# Substitutions at a nanobody interface with the putative integrase/recombinase y4qK

Target, y4qK from Alphaproteobacteria (possibly a single domain): MPTPIPSTPISPLRQRMIEDMNMRRFSQDTQRDYIRDVGRFATFLGRSPDTATAEDIRQFQVDQQESGVPVPTMNSIVSALRFLFTHTLDRPDLARRLVHIPFRQALHLEAF

Starting binder, a nanobody (VHH): EVQLVESGGGLVQAGGSLRLSCVASGISIEGRPLAWYRQPPGNERDWVATIDDLRTKYADSVKGRFTVSRDNAKNTLYLQMNSLEPEDTATYYCWDGWDQIWGQGTLVTVSS

Modelled complex:
Amino acid sequence: MPTPIPSTPISPLRQRMIEDMNMRRFSQDTQRDYIRDVGRFATFLGRSPDTATAEDIRQFQVDQQESGVPVPTMNSIVSALRFLFTHTLDRPDLARRLVHIPFRQALHLEAF
Amino acid sequence: EVQLVESGGGLVQAGGSLRLSCVASGISIEGRPLAWYRQPPGNERDWVATIDDLRTKYADSVKGRFTVSRDNAKNTLYLQMNSLEPEDTATYYCWDGWDQIWGQGTLVTVSS
């Protein structure tokens, strides 16, 4: 008998991240935002997020800054990626590489 | 189950235009980071363009000629290709980086 045509389920990595967020009782809105933000990173990489390196993270944030992504959006993405790296991938070393822009500096930049 | 299905490819003369479609099912494309890739005959897949809710990015080889857009009501991603050159001949794919899902592709042939 031929092998059945495989279905196209969501990735195991996304499923694990959802399970991790469920265990912490994240709201549906927060989970949707985190899933979207990891998607931005995956699309930038051209690869699965679990293949990321410290240099990839640096280049991602540089690209977002150069593209004019607003600081509140950049910081939201940092939160999502820190969650992924820390809890789903057990890579707190990568989570620490993510730069968060302090509120004081953000107000200064936005005022101009 | 998640699927991406490309269509709209065909034979076109150099200087012509085509619009490709990528219909998604099992996921909503609204705000979702998605990409277009192409694979010229006998070559590796090359990145063409990326879209998310913040911005669109293009490979240098297609800037000014190709435009990505989406229609959320139809759950469809588009690639408008203008001023086509023979070097644009390739199978075109849409891609979801989070779930690592490729469409089956649509062939574009640009004749001299």
């Amino acid at each position: 008998m031929p092998t059945p045509i495989p279905s196209t389920p969501i990735s195991p990595l996304r499923q694990r991240m959802i399970e991790d967020m469920n265990m912490r009782r994240f709201s549906q809105d927060t989970q949707r935002d985190y899933i979207r933000d990891v998607g931005r990173f995956a699309t930038f990489l051209g690869r699965s997020p679990d293949t990321a390196t410290a240099e990839d993270i640096r280049q991602f944030q540089v690209d977002q800054q150069e593209s004019g992504v607003p600081v509140p959006t950049m910081n939201s993405i940092v939160s999502a990626l820190r969650f992924l790296f820390t809890h789903t991938l057990d890579r707190p070393d990568l989570a620490r590489r993510l730069v968060h822009i302090p509120f004081r500096q953000a107000l200064h930049l936005e005022a101009f | 189950e998640v699927q991406l299905v490309e269509s709209g490819g065909g034979l076109v003369q150099a200087g012509g235009s085509l619009r490709l479609s990528c219909v998604a099912s099992g996921i909503s494309i609204e705000g979702r980071p998605l990409a277009w890739y192409r694979q010229p005959p006998g070559n590796e897949r090359d990145w063409v363009a990326t879209i998310d809710d913040l911005r669109t990015k293009y490979a240098d080889s297609v800037k000014g000629r190709f435009t990505v857009s989406r229609d959320n009501a139809k759950n469809t991603l588009y690639l408008q290709m203008n001023s086509l050159e023979p070097e644009d001949t390739a199978t075109y794919y849409c891609w979801d980086g989070w779930d690592q899902i490729w469409g089956q592709g649509t062939l574009v042939t640009v004749s001299s």

The site was a largely helical surface with adjoining loops. The binder's CDR1 lay against target Gly39 and Arg40, while CDR2 reached Arg40, Thr43, Asp63, Ser67 and Thr73. From CDR3, Trp98 packed among target Leu13, Arg14, Met17, Ile35, Val38 and Gly39.

All structures and outcomes here were computed, and none was tested experimentally. Residues are numbered sequentially along each chain, without an antibody numbering scheme. Every substitution was made in the binder, and each variant was compared with the template, the best design up to that point.

## 1. Arg55→Gly

With Arg55→Gly in place, predicted binding fell. In CDR2, Arg55 had formed a salt bridge with target Asp63 and had both packed against and hydrogen-bonded to Ser67. Glycine made no lasting contact. Binder Lys57 picked up a hydrogen bond to Ser67, but this apparently did not make up for the missing arginine.

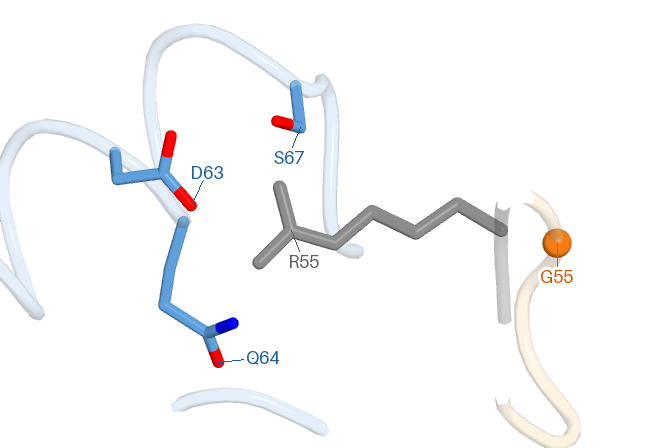
Arg55→Gly beside target Asp63, Gln64 and Ser67, with the old side chain in gray, the new residue in orange and target residues in blue. Dashes in these pictures mark polar contacts in a single prediction; the text follows the consensus of the predictions, so the two can differ.

## 2. Thr50→Tyr

For Thr50→Tyr, the predicted binding outlook was positive, and the variant became the template. Both residues packed against target Thr43 from CDR2, but binder Pro33 and Gly97 now also made backbone hydrogen bonds to it. The larger ring may have seated the binder better on this helix, outweighing contacts lost at target Thr8 and Ile10.

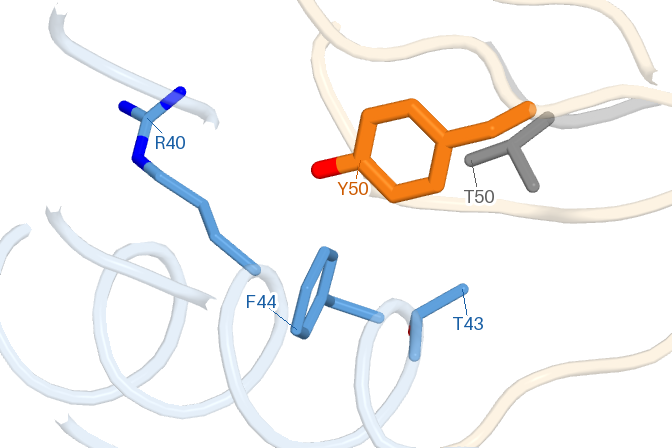
Thr50→Tyr with target Arg40, Thr43 and Phe44.

## 3. Leu54→Asp

With Leu54→Asp, the binder's modelled hold on the target loosened sharply. Leu54, in CDR2, had packed against target Arg40, Val69 and Thr73. Aspartate exchanged that packing for a salt bridge to Arg40, while binder Asp53 lost its own bridge to the same arginine. The charge pairing thus merely moved, probably at the cost of useful nonpolar contact.

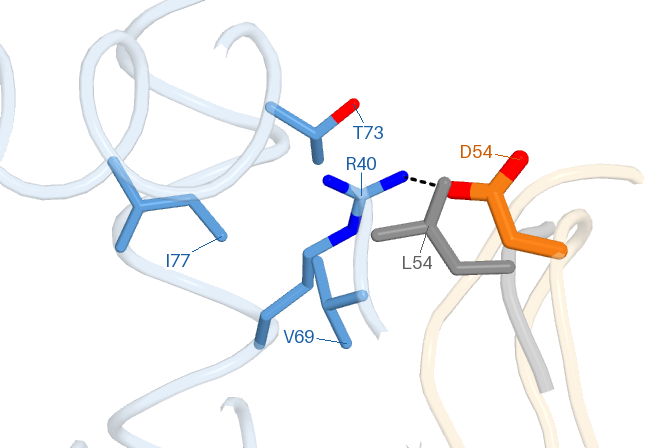
Leu54→Asp with target Arg40, Val69, Thr73 and Ile77.

## 4. Leu54→Met

The Leu54→Met variant was predicted to be a weaker binder than the template. Methionine reached the same target residues, Arg40, Val69 and Thr73, although binder Pro33 stopped packing on Thr43. The contacts offered little explanation; branched leucine may fit better than a flexible, unbranched chain.

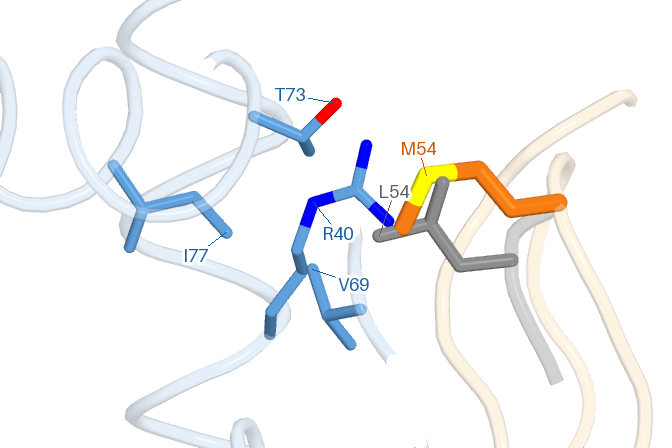
Leu54→Met with target Arg40, Val69, Thr73 and Ile77.

## 5. Tyr50→Gln + Leu54→Pro

Tyr50→Gln + Leu54→Pro was computed to be strongly detrimental. Gln50 still touched target Thr43, but Pro54 retained none of leucine's packing. The binder shifted, breaking the salt bridges from its Asp53 to target Arg36 and Arg40 and from its Arg55 to target Asp63. Proline's constrained backbone may have distorted CDR2, though the two substitutions could not be judged separately.

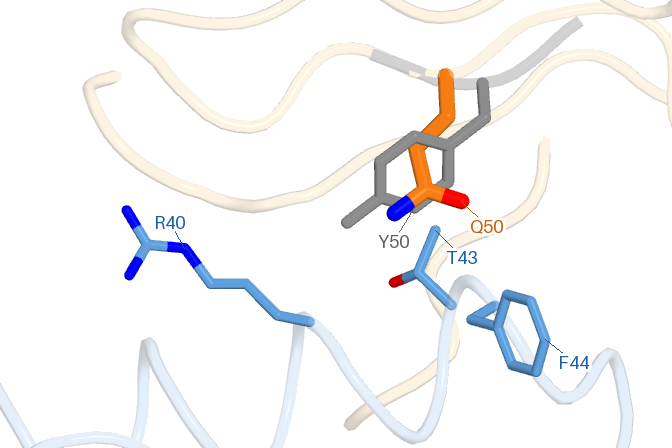
Tyr50→Gln with target Arg40, Thr43 and Phe44.

## 6. Pro33→Asp

With Pro33→Asp, predicted binding dropped steeply. In CDR1, Pro33 had rested on target Gly39, Arg40 and Thr43, with a backbone hydrogen bond to the last. The variant could not be placed reliably on the target, so its contacts were unknown. A carboxylate plausibly suited this close approach to the helix less well than a compact, nonpolar ring.

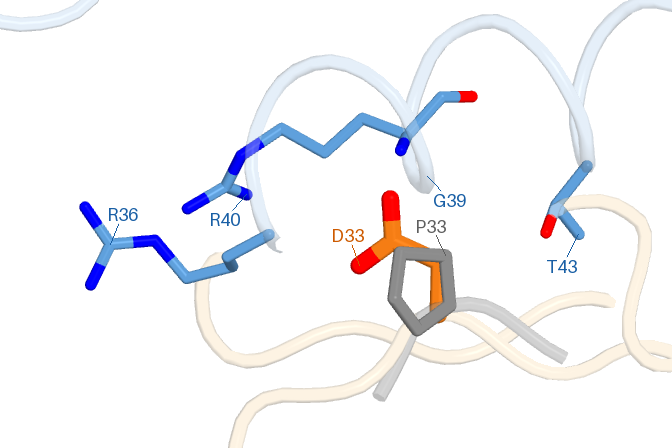
Pro33→Asp with target Arg36, Gly39, Arg40 and Thr43.

## 7. Leu54→Gln

The computed outlook for Leu54→Gln was strongly negative. Where leucine had packed on target Arg40, Val69 and Thr73, glutamine only grazed Arg40, Pro70 and Thr73. Since glutamine resembles methionine in length yet fared worse, its polar amide was a likely liability.

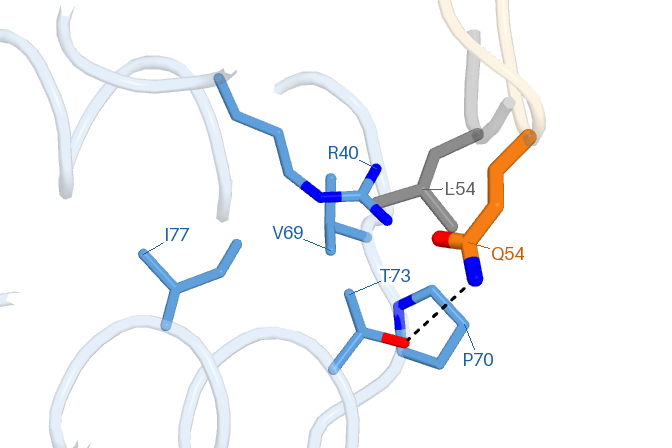
Leu54→Gln with target Arg40, Val69, Pro70, Thr73 and Ile77.

## 8. Leu34→Arg + Lys57→Asp

Leu34→Arg + Lys57→Asp greatly loosened the predicted hold on the target. Position 34, in CDR1, hardly reached target Thr43 with either side chain. In CDR2, the salt bridge from Lys57 to target Asp63 gave way to two negative charges close together. Repulsion was a likely contributor, but Arg34 may also have mattered, and binder Pro33 lost its hydrogen bond to Thr43.

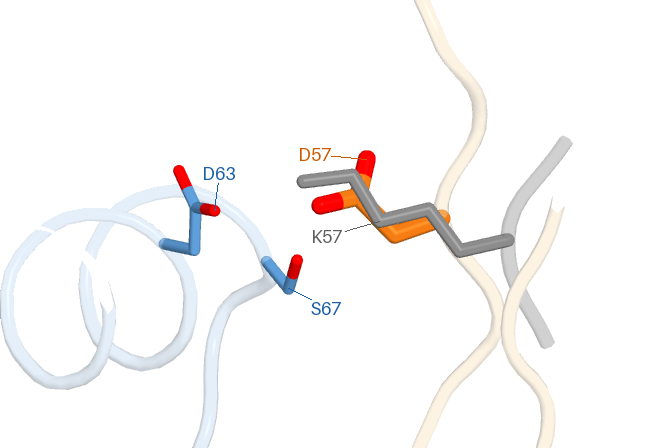
Lys57→Asp with target Asp63 and Ser67.

## 9. Leu34→Phe + Leu54→Tyr

Leu34→Phe + Leu54→Tyr gave a much weaker binder in the prediction. Phe34 remained marginal to the interface. Tyr54 packed on target Arg40, Pro70 and Thr73 and hydrogen-bonded to Thr73, but no longer met Val69. The binder also lost both backbone hydrogen bonds to target Thr43 and the bridge from its Asp53 to target Arg36. Added bulk at either position may have disturbed the fit.

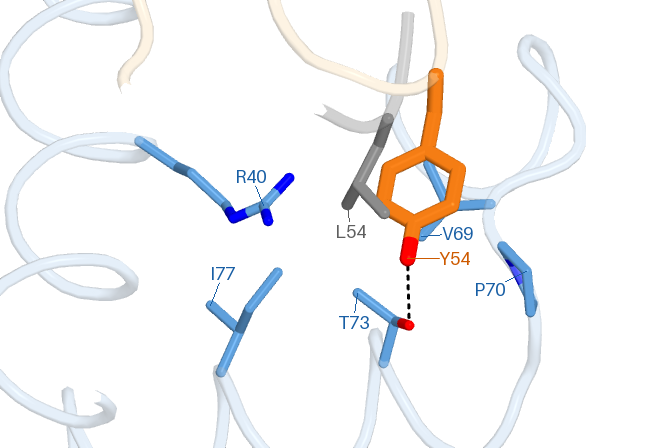
Leu54→Tyr with target Arg40, Val69, Pro70, Thr73 and Ile77.

## 10. Asp52→Ser

The computed verdict on Asp52→Ser was strongly detrimental. Asp52, in CDR2, had formed a salt bridge with target Arg40, which the short, neutral serine scarcely reached. No other contact changed, suggesting that this charge pair was important even with binder Asp53 engaging the same arginine.

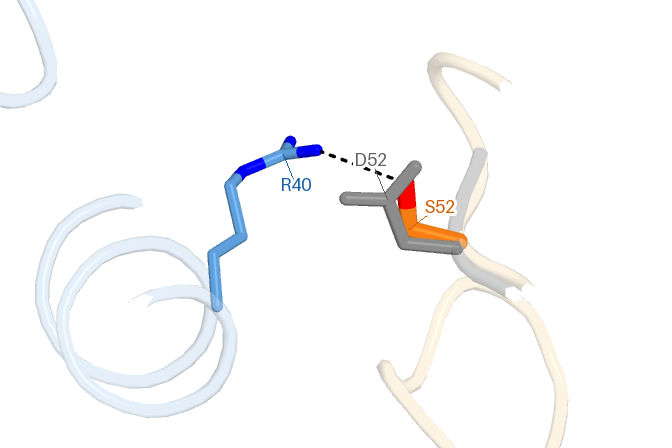
Asp52→Ser with target Arg40.

## 11. Trp95→Tyr + Gly97→Ala

With Trp95→Tyr + Gly97→Ala in CDR3, predicted binding fell substantially. Trp95 had covered target Ala42, Thr43 and Gly46, whereas tyrosine touched only Gly46. Ala97 packed on Ala42 and Thr43 but lacked glycine's backbone hydrogen bond to Thr43. The smaller ring, the added methyl group or both could have been responsible.

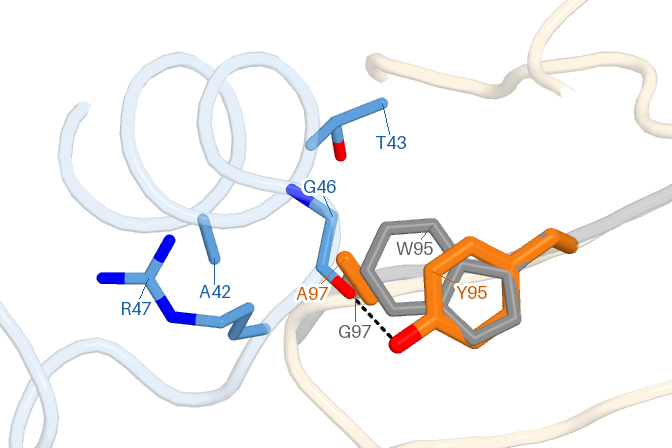
Trp95→Tyr + Gly97→Ala with target Ala42, Thr43, Gly46 and Arg47.

## 12. Gly97→Leu

Gly97→Leu had a negative predicted outlook for binding. Leucine found new packing on target Ile10, Ala42, Gly46 and Arg47, but the binder moved, and neither position 97 nor Pro33 kept its backbone hydrogen bond to target Thr43. Glycine probably allowed a close approach that a side chain obstructed.

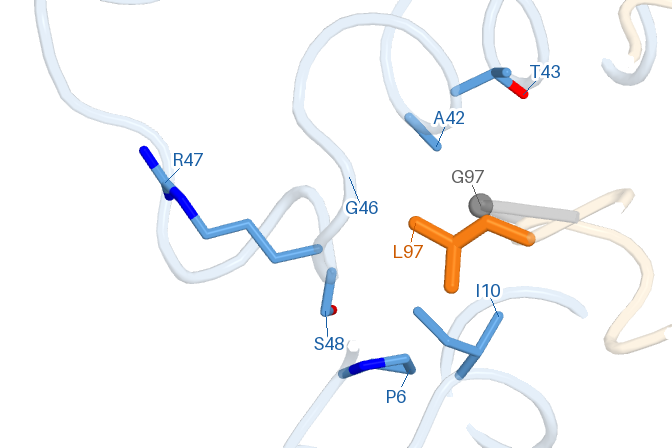
Gly97→Leu with target Pro6, Ile10, Ala42, Thr43, Gly46, Arg47 and Ser48.

## 13. Asp53→Glu + Lys57→Met

With Asp53→Glu + Lys57→Met, the modelled hold became much looser. Asp53 had bridged target Arg36 and Arg40, while the longer glutamate paired only with Arg40. Uncharged Met57 gave up lysine's salt bridge to target Asp63 and merely brushed Ser67; binder Arg55 lost its bridge to Asp63 too. Charge pairing thinned on both sides of CDR2, so neither substitution could be singled out.

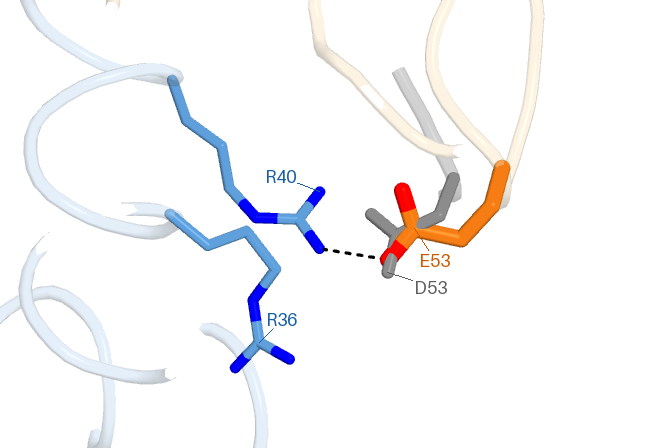
Asp53→Glu with target Arg36 and Arg40.

## 14. Asp99→Asn

The Asp99→Asn variant was predicted to bind more strongly and replaced the template. In CDR3, Asp99 had made a salt bridge with target Arg14 and a hydrogen bond to the Ser11 backbone; asparagine hydrogen-bonded to Arg14 instead. Binder Gln100 gained hydrogen bonds to the backbone of target Arg47 and Ser48, and Tyr50 reached target Phe44, although Trp98 lost some contacts. A neutral amide is less costly to shield from water than a carboxylate, which may have offset the lost bridge.

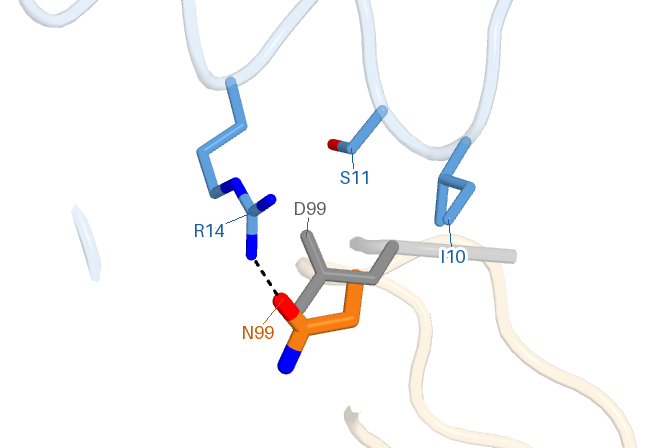
Asp99→Asn with target Ile10, Ser11 and Arg14.

## 15. Gly31→Asp + Arg32→Glu

Gly31→Asp + Arg32→Glu was computed to be beneficial and was carried forward as the template. Neither CDR1 residue had been in stable contact with the target. Asp31 now formed a salt bridge with the target's Arg32, and Glu32 formed one with target Arg14, which in earlier models had lain near the binder's like-charged Arg32. An acidic loop probably complemented this basic surface, though the share of each substitution was unresolved.

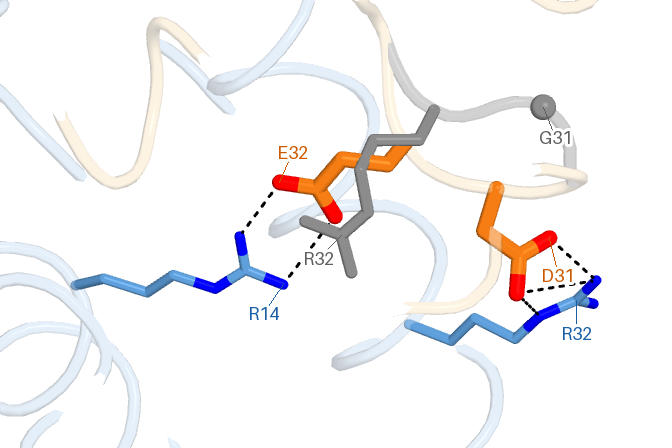
Gly31→Asp + Arg32→Glu with target Arg14 and Arg32, the old binder superimposed on the new pose.

## 16. Glu32→Asp

With Glu32→Asp in place, predicted binding declined. The salt bridge to target Arg14 survived, but binder Asn99 no longer packed on that arginine, and Trp98 lost contact with target Pro49. The shorter side chain may have maintained the bridge at some cost to CDR3 packing.

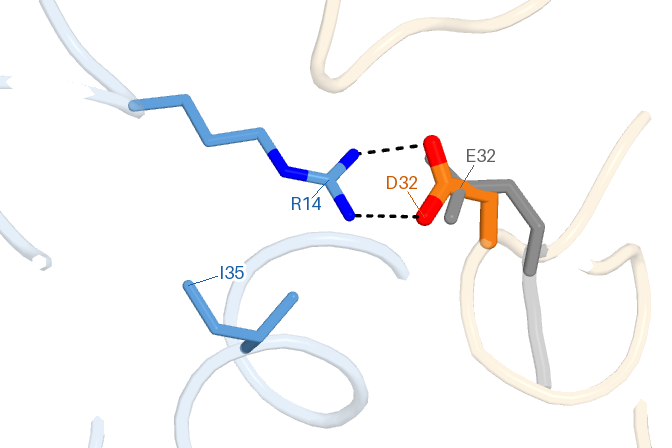
Glu32→Asp with target Arg14 and Ile35.

## 17. Gln100→Met

For Gln100→Met, the modelled outlook was strongly negative. Both CDR3 residues packed against target Ser48, and binder Trp98 even added a contact with target Ala42, so the contacts did not explain the decline. Glutamine's amide, which had bonded to this target loop in some earlier models, may suit the location better than a nonpolar chain.

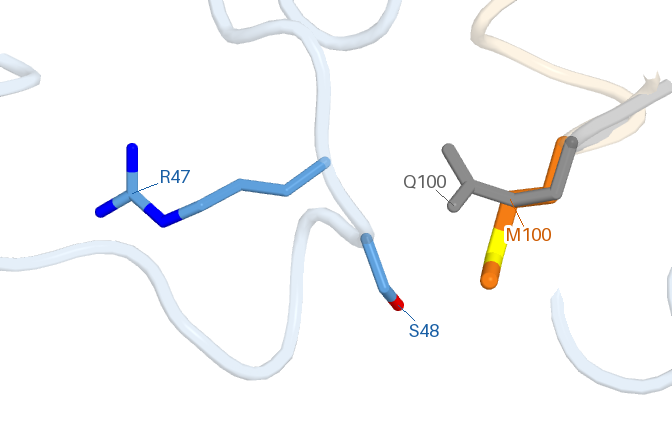
Gln100→Met with target Arg47 and Ser48.

## 18. Asp53→Leu

Under Asp53→Leu, the predicted hold on the target weakened greatly. Aspartate's salt bridges to target Arg36 and Arg40 were replaced by only glancing contact. Nonpolar packing gained elsewhere apparently could not compensate for removing a negative charge beside two arginines.

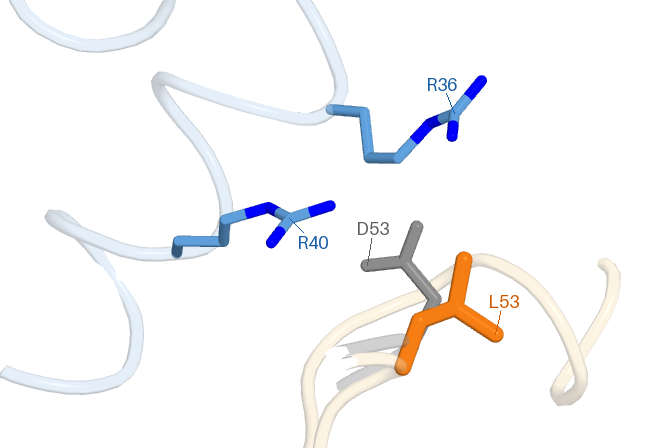
Asp53→Leu with target Arg36 and Arg40.

## The resulting design

The best design was variant 15, which combined Gly31→Asp + Arg32→Glu + Thr50→Tyr + Asp99→Asn. It was predicted to bind far better than the starting nanobody, and its interface was modelled with confidence.

Final binder: EVQLVESGGGLVQAGGSLRLSCVASGISIEDEPLAWYRQPPGNERDWVAYIDDLRTKYADSVKGRFTVSRDNAKNTLYLQMNSLEPEDTATYYCWDGWNQIWGQGTLVTVSS

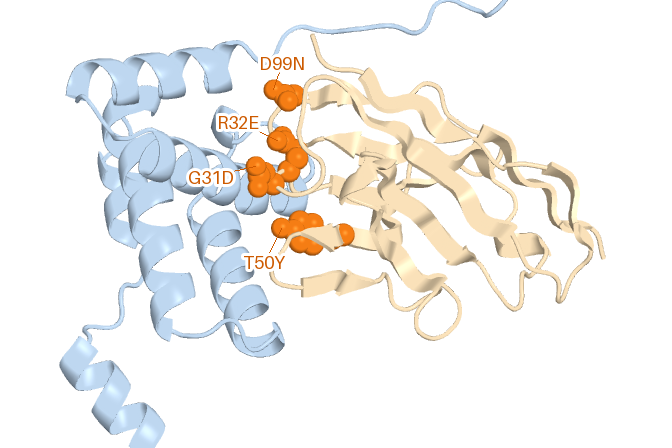
The final complex, with the target in pale blue, the binder in pale orange and side chains that differ from the start as orange spheres.

## What the predictions favored

The predictions favored acidic binder residues facing the target's arginines: Asp52 and Asp53 at Arg40 and Arg36, Glu32 at Arg14, and Asp31 at target Arg32. Opposite target Asp63, they favored the basic Arg55 and Lys57, although Lys57 was changed only in combination. Charge alone was not a sufficient guide, since glutamate outperformed aspartate at binder position 32 and neutral asparagine did so at 99.

Around target Thr43, the preferred arrangement had binder Tyr50 and Trp95 packing on the helix, with Pro33 and Gly97 close enough for backbone hydrogen bonds. Leucine was the best residue tried at binder position 54, against target Arg40 and Thr73, and polar Gln100 was preferred beside target Ser48. Binder Trp98 filled a largely nonpolar patch but was never substituted, so its importance was inferred from contacts alone.

The changes to avoid, by these predictions, were removing the CDR2 charges, placing an acid at binder position 33 or opposite target Asp63, making position 54 polar or position 100 nonpolar, and adding bulk at position 97. New contacts generally did not pay when they displaced the existing salt bridges of CDR2 or the backbone hydrogen bonds to target Thr43.